Client: A tyrosine on a loop of my target lies against two arginines of my nanobody. The target is a Spo0A C-terminal domain-containing protein from Eubacteriales.

Target sequence: MEKSERIIRTIIGAEKANTHALALSVEVMADLLFRQKIPMDDIYVGSDVYPVVAKRSGKSLTAATRQIERTANLCLDALHSPLAKQYIGRTISARPTPRMLIIYLAFYVHFDKPFFEVIQEHPSLLF

Starting nanobody: QVQLQESGGGLVQAGGSLRLSCAVSGSIFRRLSFGWYRQAPGKQREFVASIYSTGYTNYRDSVKGRFTISRDNAKNTVYLQMNSLKPEDTAVYYCNAILFLSRDSVDSEKYWGQGTQVTVSS

Computed backbone of the complex, before any changes:
Amino acid sequence: MEKSERIIRTIIGAEKANTHALALSVEVMADLLFRQKIPMDDIYVGSDVYPVVAKRSGKSLTAATRQIERTANLCLDALHSPLAKQYIGRTISARPTPRMLIIYLAFYVHFDKPFFEVIQEHPSLLF
Amino acid sequence: QVQLQESGGGLVQAGGSLRLSCAVSGSIFRRLSFGWYRQAPGKQREFVASIYSTGYTNYRDSVKGRFTISRDNAKNTVYLQMNSLKPEDTAVYYCNAILFLSRDSVDSEKYWGQGTQVTVSS
């Protein structure tokens, strides 16, 4: 089981949740951010993330999008104070979008540190 | 308003090559994702190739290795290089652009060109 999928299952706490599409989204996002070095603000989920996941998972774009965002919302529902601090690096005051969750998880998978800790140490990663 | 104009179609013998161009009006070229579609008489329009704003490409299986989609941001132009052409590639080829309205969603506007005829003789 890939690291991204283990983290998602840990956050959701449900063994039956379909986590594969969200896990692929996190891996695609990490590749865009850290291997391809594409600035975060230039990444559009509709063009850059979801179609790649759809192709890799053998699903239509509509089906992949629906599954990714459903599972992302399960993560967001479960990210209460201790988990949000652990995986994102602070408590959530405004609900993140599925895109922002995928970014947060991509940072955690890549750095083994939560997003807000990483950008405090390396603010250039935002640019 | 995005407008698309295809060119480069024509008659070519099987095994030959053509390069289609899609000139794109408007200042937002770099934000657009593009595709090529084709339609033969009596058939449904079918996907051929796409290129996203990040440069990621996707191809219909039957054209992989023969066709290459590319984009030139300096010329606001999308290309389809078609090699090893076969009679079954004969169709009207359409350029398509997609503008995603938000980083956070799949909401989009779609734009189509008028098409350019490609005819491959045996």

Consultant: That is target Y44, with both chains numbered sequentially. Every structure and effect on binding here comes from computation, not experiment. Each mutant is made from and compared with the template, the best design so far.

Client: I'd welcome your opinion on whether R103V with D104G pushes predicted affinity up or down.

Consultant: Far down. In the binder's CDR3, R103 lies against target D41, Y44 and R99 and hydrogen-bonds to the backbone of D41 and V45, while D104 hydrogen-bonds to target T97. The mutant has no reliable docked position, and either mutation could be responsible.

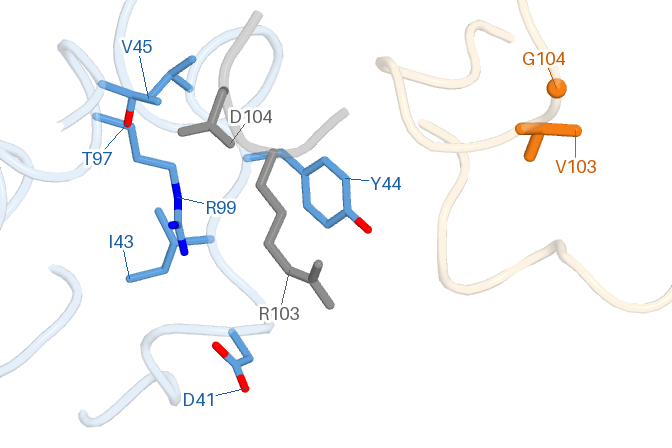
R103V and D104G, overlaid on the earlier pose near target D41, Y44, T97 and R99, with old side chains gray, new ones orange and target residues blue. These views use one predicted model apiece and draw its polar contacts as dashes; the discussion ignores those that don't recur across predictions.

Client: Does R103L alone render the binder less effective in the predictions?

Consultant: Yes, much less. Even with D104 intact, the complex becomes uncertain. Leucine's side chain cannot donate a hydrogen bond to the backbone of target D41, which may be what it lacks.

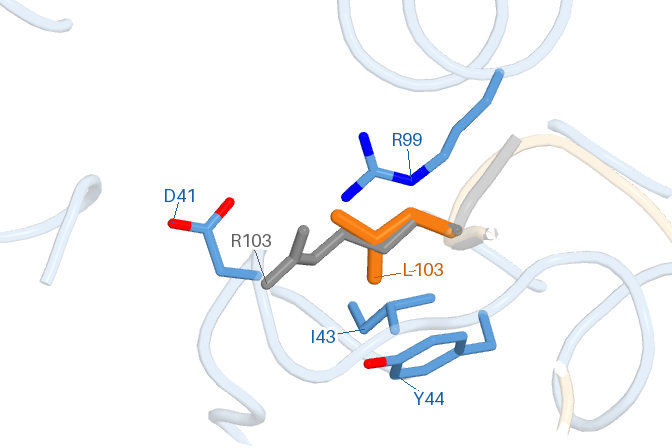
R103L beside target D41, Y44 and R99.

Client: Is the T54Y, F100Y mutant worth pursuing for binding?

Consultant: Yes, it is predicted to bind far better and becomes the template. In CDR2, Y54 keeps threonine's contact with target D48 and also reaches I38. In CDR3, Y100 still rests on target G46 and S47, and its hydroxyl allows a hydrogen bond to the G46 backbone. Both look useful, but this mutant cannot divide the credit.

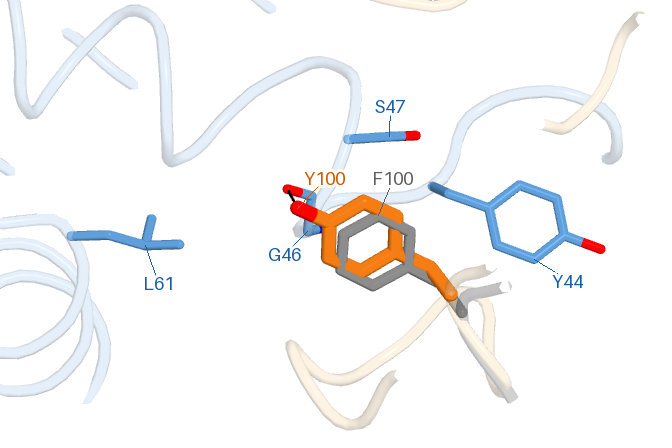
F100Y beside target G46 and S47.

Client: Which direction does modelled affinity move with S102M and V106L?

Consultant: It stays about level, so the template stands. Binder residue 102 only grazes target Y44, as serine or methionine. L106 keeps target T65 but trades Y50 for L61, and binder Y54 picks up L32. The changes seem to rearrange contacts without net benefit.

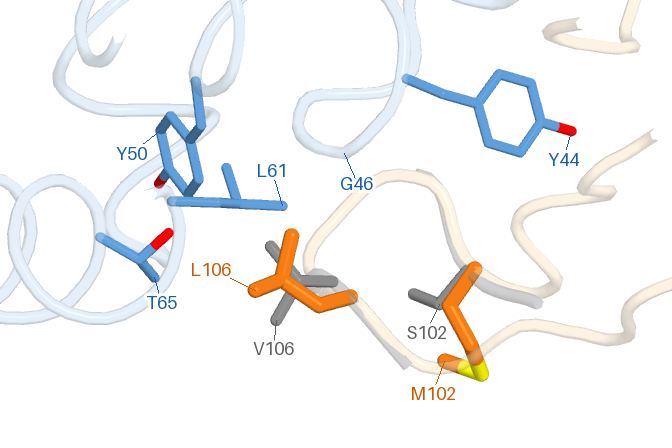
S102M and V106L near target Y44, Y50, L61 and T65.

Client: I'm deciding whether to order Y54F with R103H. Is it expected to bind better or worse than the template?

Consultant: Worse. F54 still touches target I38 and D48. H103 retains arginine's contacts and hydrogen bonds, and no longer puts a full positive charge beside target R99. The contacts don't explain the drop, though histidine does preserve a pose that leucine could not.

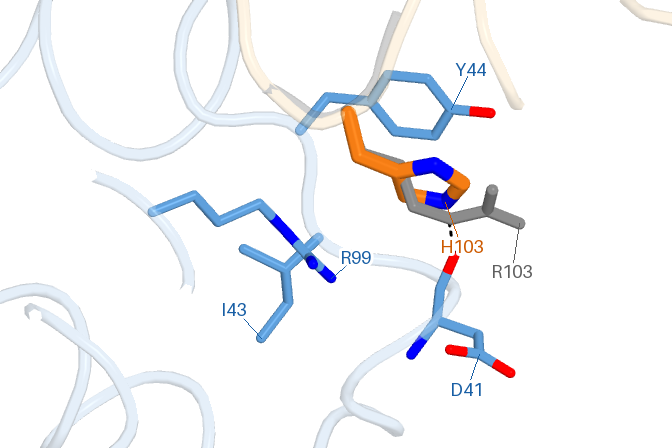
R103H beside target D41, Y44 and R99.

Client: Do Y54T and Y100R together push predicted affinity up or down?

Consultant: Sharply down, with no dependable pose. They remove both the ring against target I38 and D48 and the ring over G46 and S47. Either loss might unseat the binder.

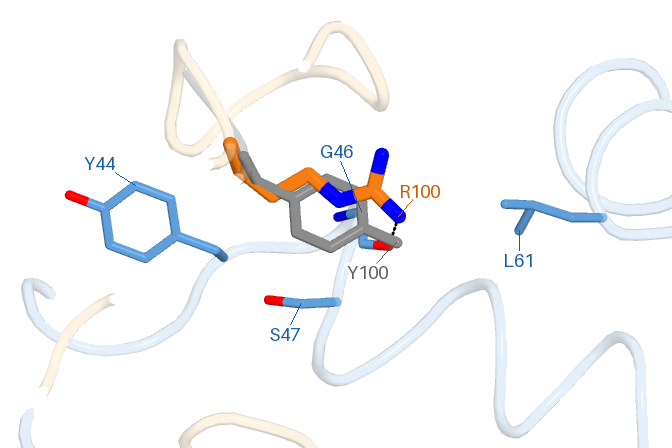
Y100R near target G46 and S47.

Client: Does V106Y make the modelled binder less effective?

Consultant: Yes, less effective. This CDR3 tyrosine touches target Y50 and T65, just as valine does. The bulk may be awkward to accommodate, but the contacts show no clear cause.

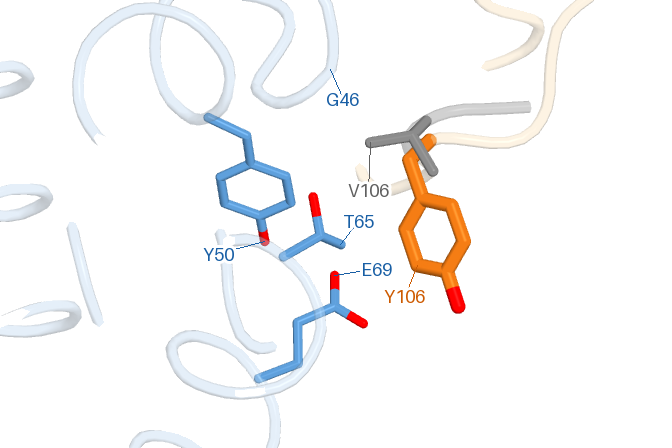
V106Y beside target Y50 and T65.

Client: Is Y56F worth pursuing?

Consultant: Yes, predicted binding improves, and this is the new template. The CDR2 ring keeps target V52 and K55 and adds P51, while binder Y54 gains a hydrogen bond to the target's D42 backbone. Proline, valine and lysine's hydrocarbon stem form a greasy patch, which probably suits a ring without a hydroxyl.

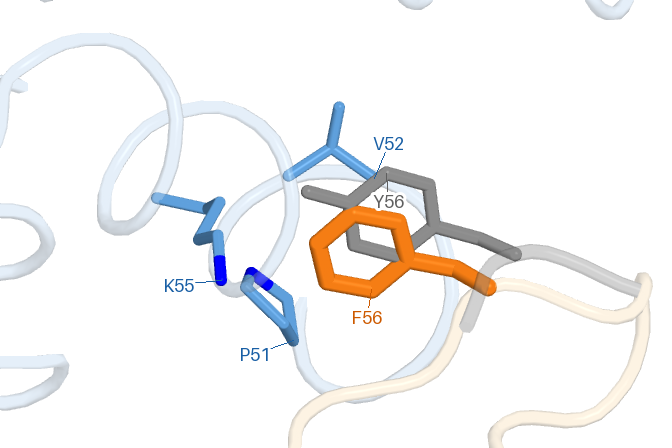
Y56F against target P51, V52 and K55.

Client: Which way does computed affinity move with Y52R?

Consultant: Downward. Arginine at this CDR2 position keeps tyrosine's contacts with target S47 and P51, and binder S53 even gains a hydrogen bond to target D48. My inference is that a flat ring covers the proline better than a flexible, charged chain.

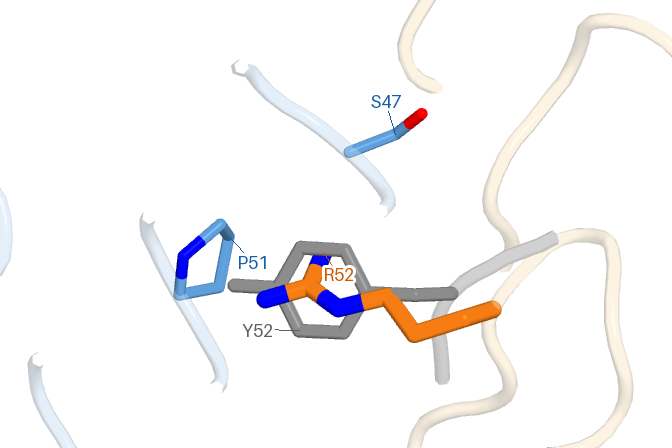
Y52R beside target S47 and P51.

Client: Before I order S33N, is it expected to bind better or worse?

Consultant: Worse. In CDR1, serine only skims target S47, and asparagine presses against it. The bond from binder S53 to D48 appears again, but Y54 loses its bond to target D42 and F56 loses P51. The larger residue may nudge CDR2 out of place.

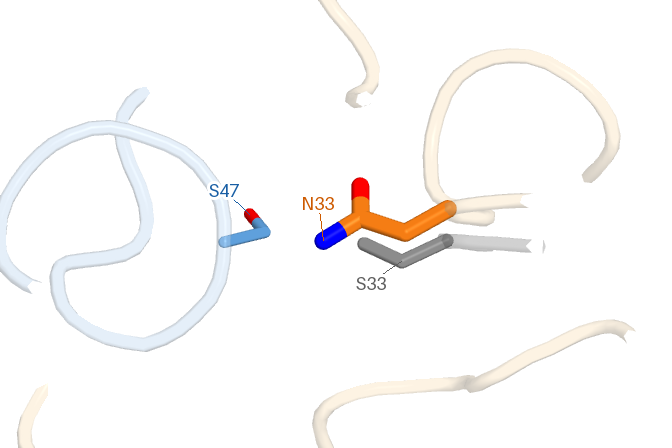
S33N beside target S47.

Client: What is your opinion of R103I with D104N: predicted affinity up or down?

Consultant: Far down, and the binder cannot be placed with confidence. Isoleucine offers no side-chain donor for target D41, and asparagine removes the negative charge beside target R99. The result resembles that of the other aliphatic residues at 103, so it says little about D104N itself.

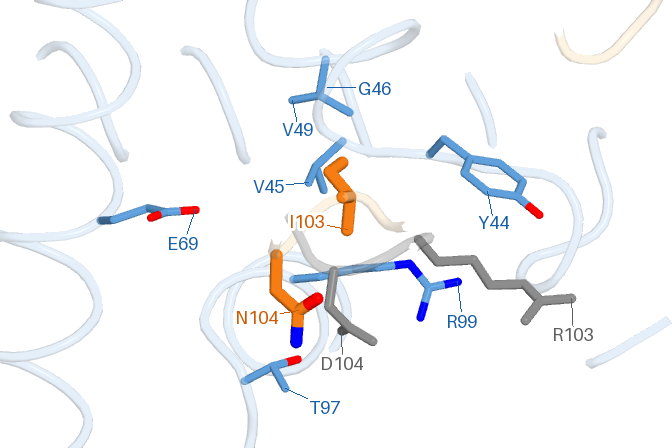
R103I and D104N, overlaid on the earlier pose near target Y44, V45, T97 and R99.

Client: Do Y54D and F56A leave the binder less effective in the model?

Consultant: Yes, much less, and no trustworthy pose remains. Aspartate would put a negative charge near target D48 and D42, and alanine would uncover P51, V52 and K55. Both are plausible causes.

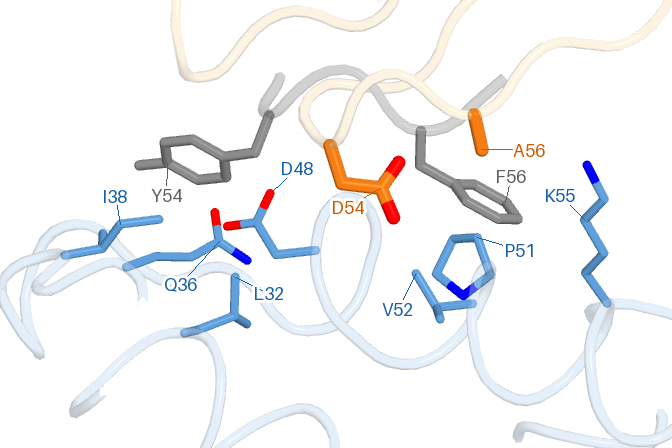
Y54D and F56A near target I38, D48, P51, V52 and K55.

Client: Is R31A with F56M worth pursuing?

Consultant: No, it is predicted to bind worse. In CDR1, A31 touches target Y44 but loses arginine's hydrogen bond to it. M56 reaches the same patch as phenylalanine, and binder S53 bonds to target D48. The cost could lie in the lost bond, the lost ring or both.

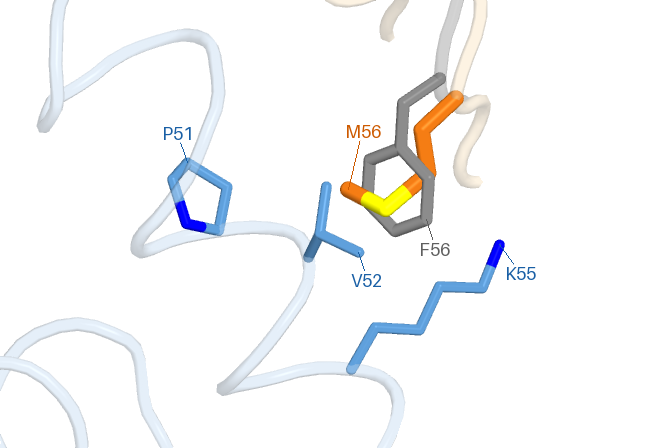
F56M against target P51, V52 and K55.

Client: Which direction does predicted affinity take with Y52H and Y54F?

Consultant: Steeply downward. H52 loses target P51 and hardly reaches S47. F54 keeps I38 and D48 but, lacking the hydroxyl, loses the bond to D42. Binder F56 also slips off P51 and V52, suggesting that these CDR2 residues seat one another.

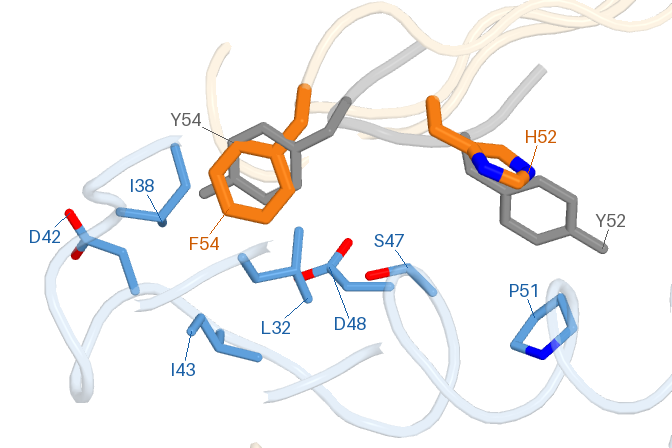
Y52H and Y54F near target I38, D42, S47, D48 and P51.

Client: I'm considering an order for R103L with D104T. Is it expected to beat the template?

Consultant: No, it comes out far worse, without a credible pose. R103L already does that alone in an earlier template, so threonine evidently fails to rescue it. Whether the contacts with target T97 and R99 need aspartate remains open.

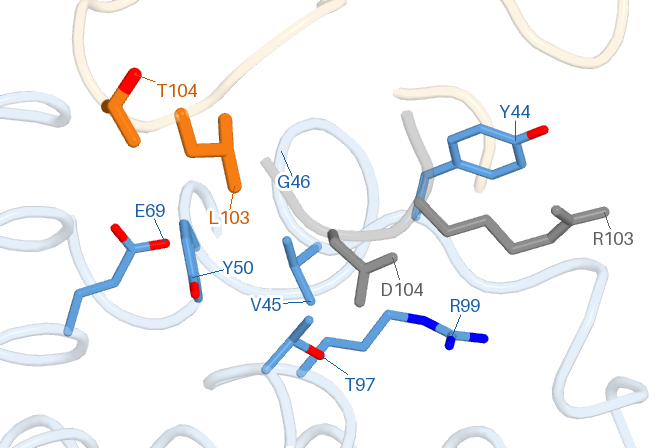
R103L and D104T, overlaid on the earlier pose near target Y44, V45, T97 and R99.

Client: Does Y54T by itself push modelled affinity up or down?

Consultant: Far down. Threonine keeps target D48 but loses I38 and the D42 backbone bond, and a new bond from binder S53 to D48 does not compensate. This isolates position 54, where reach appears to matter greatly.

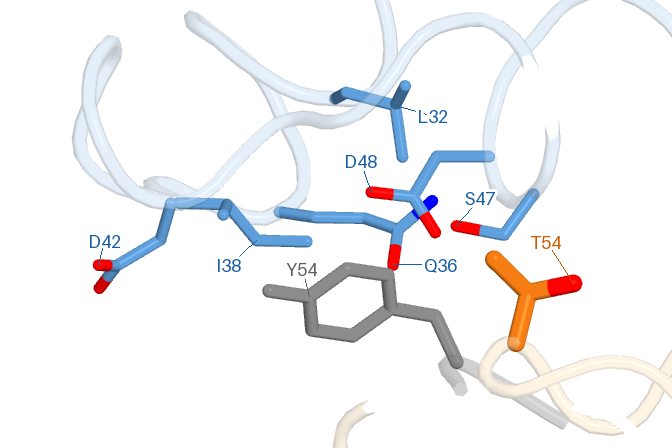
Y54T near target I38, D42 and D48.

Client: Do Y54R and V106T render the binder less effective in the predictions?

Consultant: No, more effective, so both join the template. R54 keeps target I38, D48 and the D42 backbone bond, and adds a salt bridge with D48. T106 keeps target Y50 but loses T65. The salt bridge is the likelier source of the gain, though neither mutation is tested alone.

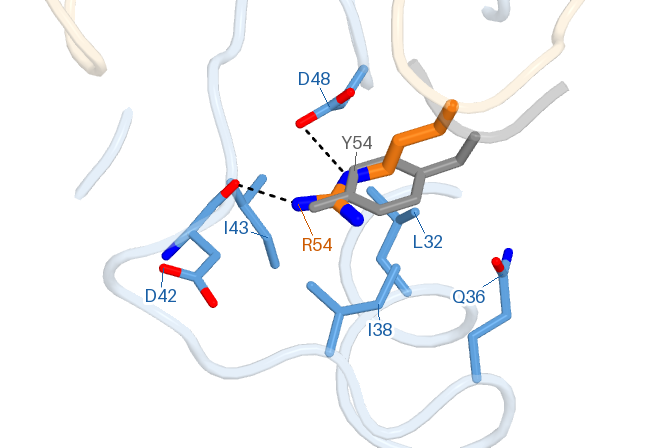
Y54R beside target I38, D42 and D48.

Client: Which design is best overall?

Consultant: That last one, carrying T54R, Y56F, F100Y and V106T relative to the start. It is predicted to bind far better than the original, with a confidently modelled interface.

Final sequence: QVQLQESGGGLVQAGGSLRLSCAVSGSIFRRLSFGWYRQAPGKQREFVASIYSRGFTNYRDSVKGRFTISRDNAKNTVYLQMNSLKPEDTAVYYCNAILYLSRDSTDSEKYWGQGTQVTVSS

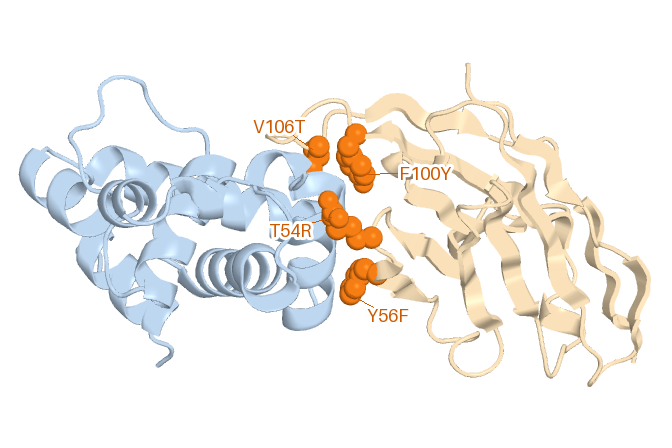
The final complex, with the target pale blue, the binder pale orange and side chains that differ from the start as orange spheres.

Client: So what does this target want from a binder?

Consultant: The predictions favor arginine at binder position 103, lying along target Y44 and bonding to the D41 backbone, with D104 retained beside T97 and R99. At 54 they favor a long hydrogen-bond donor that reaches I38 and the D42 backbone: tyrosine serves, and arginine also pairs with D48.

Rings suit the rest, with Y52 over target S47 and P51, F56 on P51, V52 and K55, and Y100 over G46 and S47, although Y100 is never tested alone. The best design also keeps R31 against target Y44, a small serine at 33 and a modest side chain at 106.

The predictions argue against aliphatic residues at 103, short residues at 54, arginine at 52, asparagine at 33 and tyrosine at 106. Acid at 54, histidine at 52, arginine at 100 and loss of the ring at 56 also look unfavorable, but that evidence comes only from paired mutations.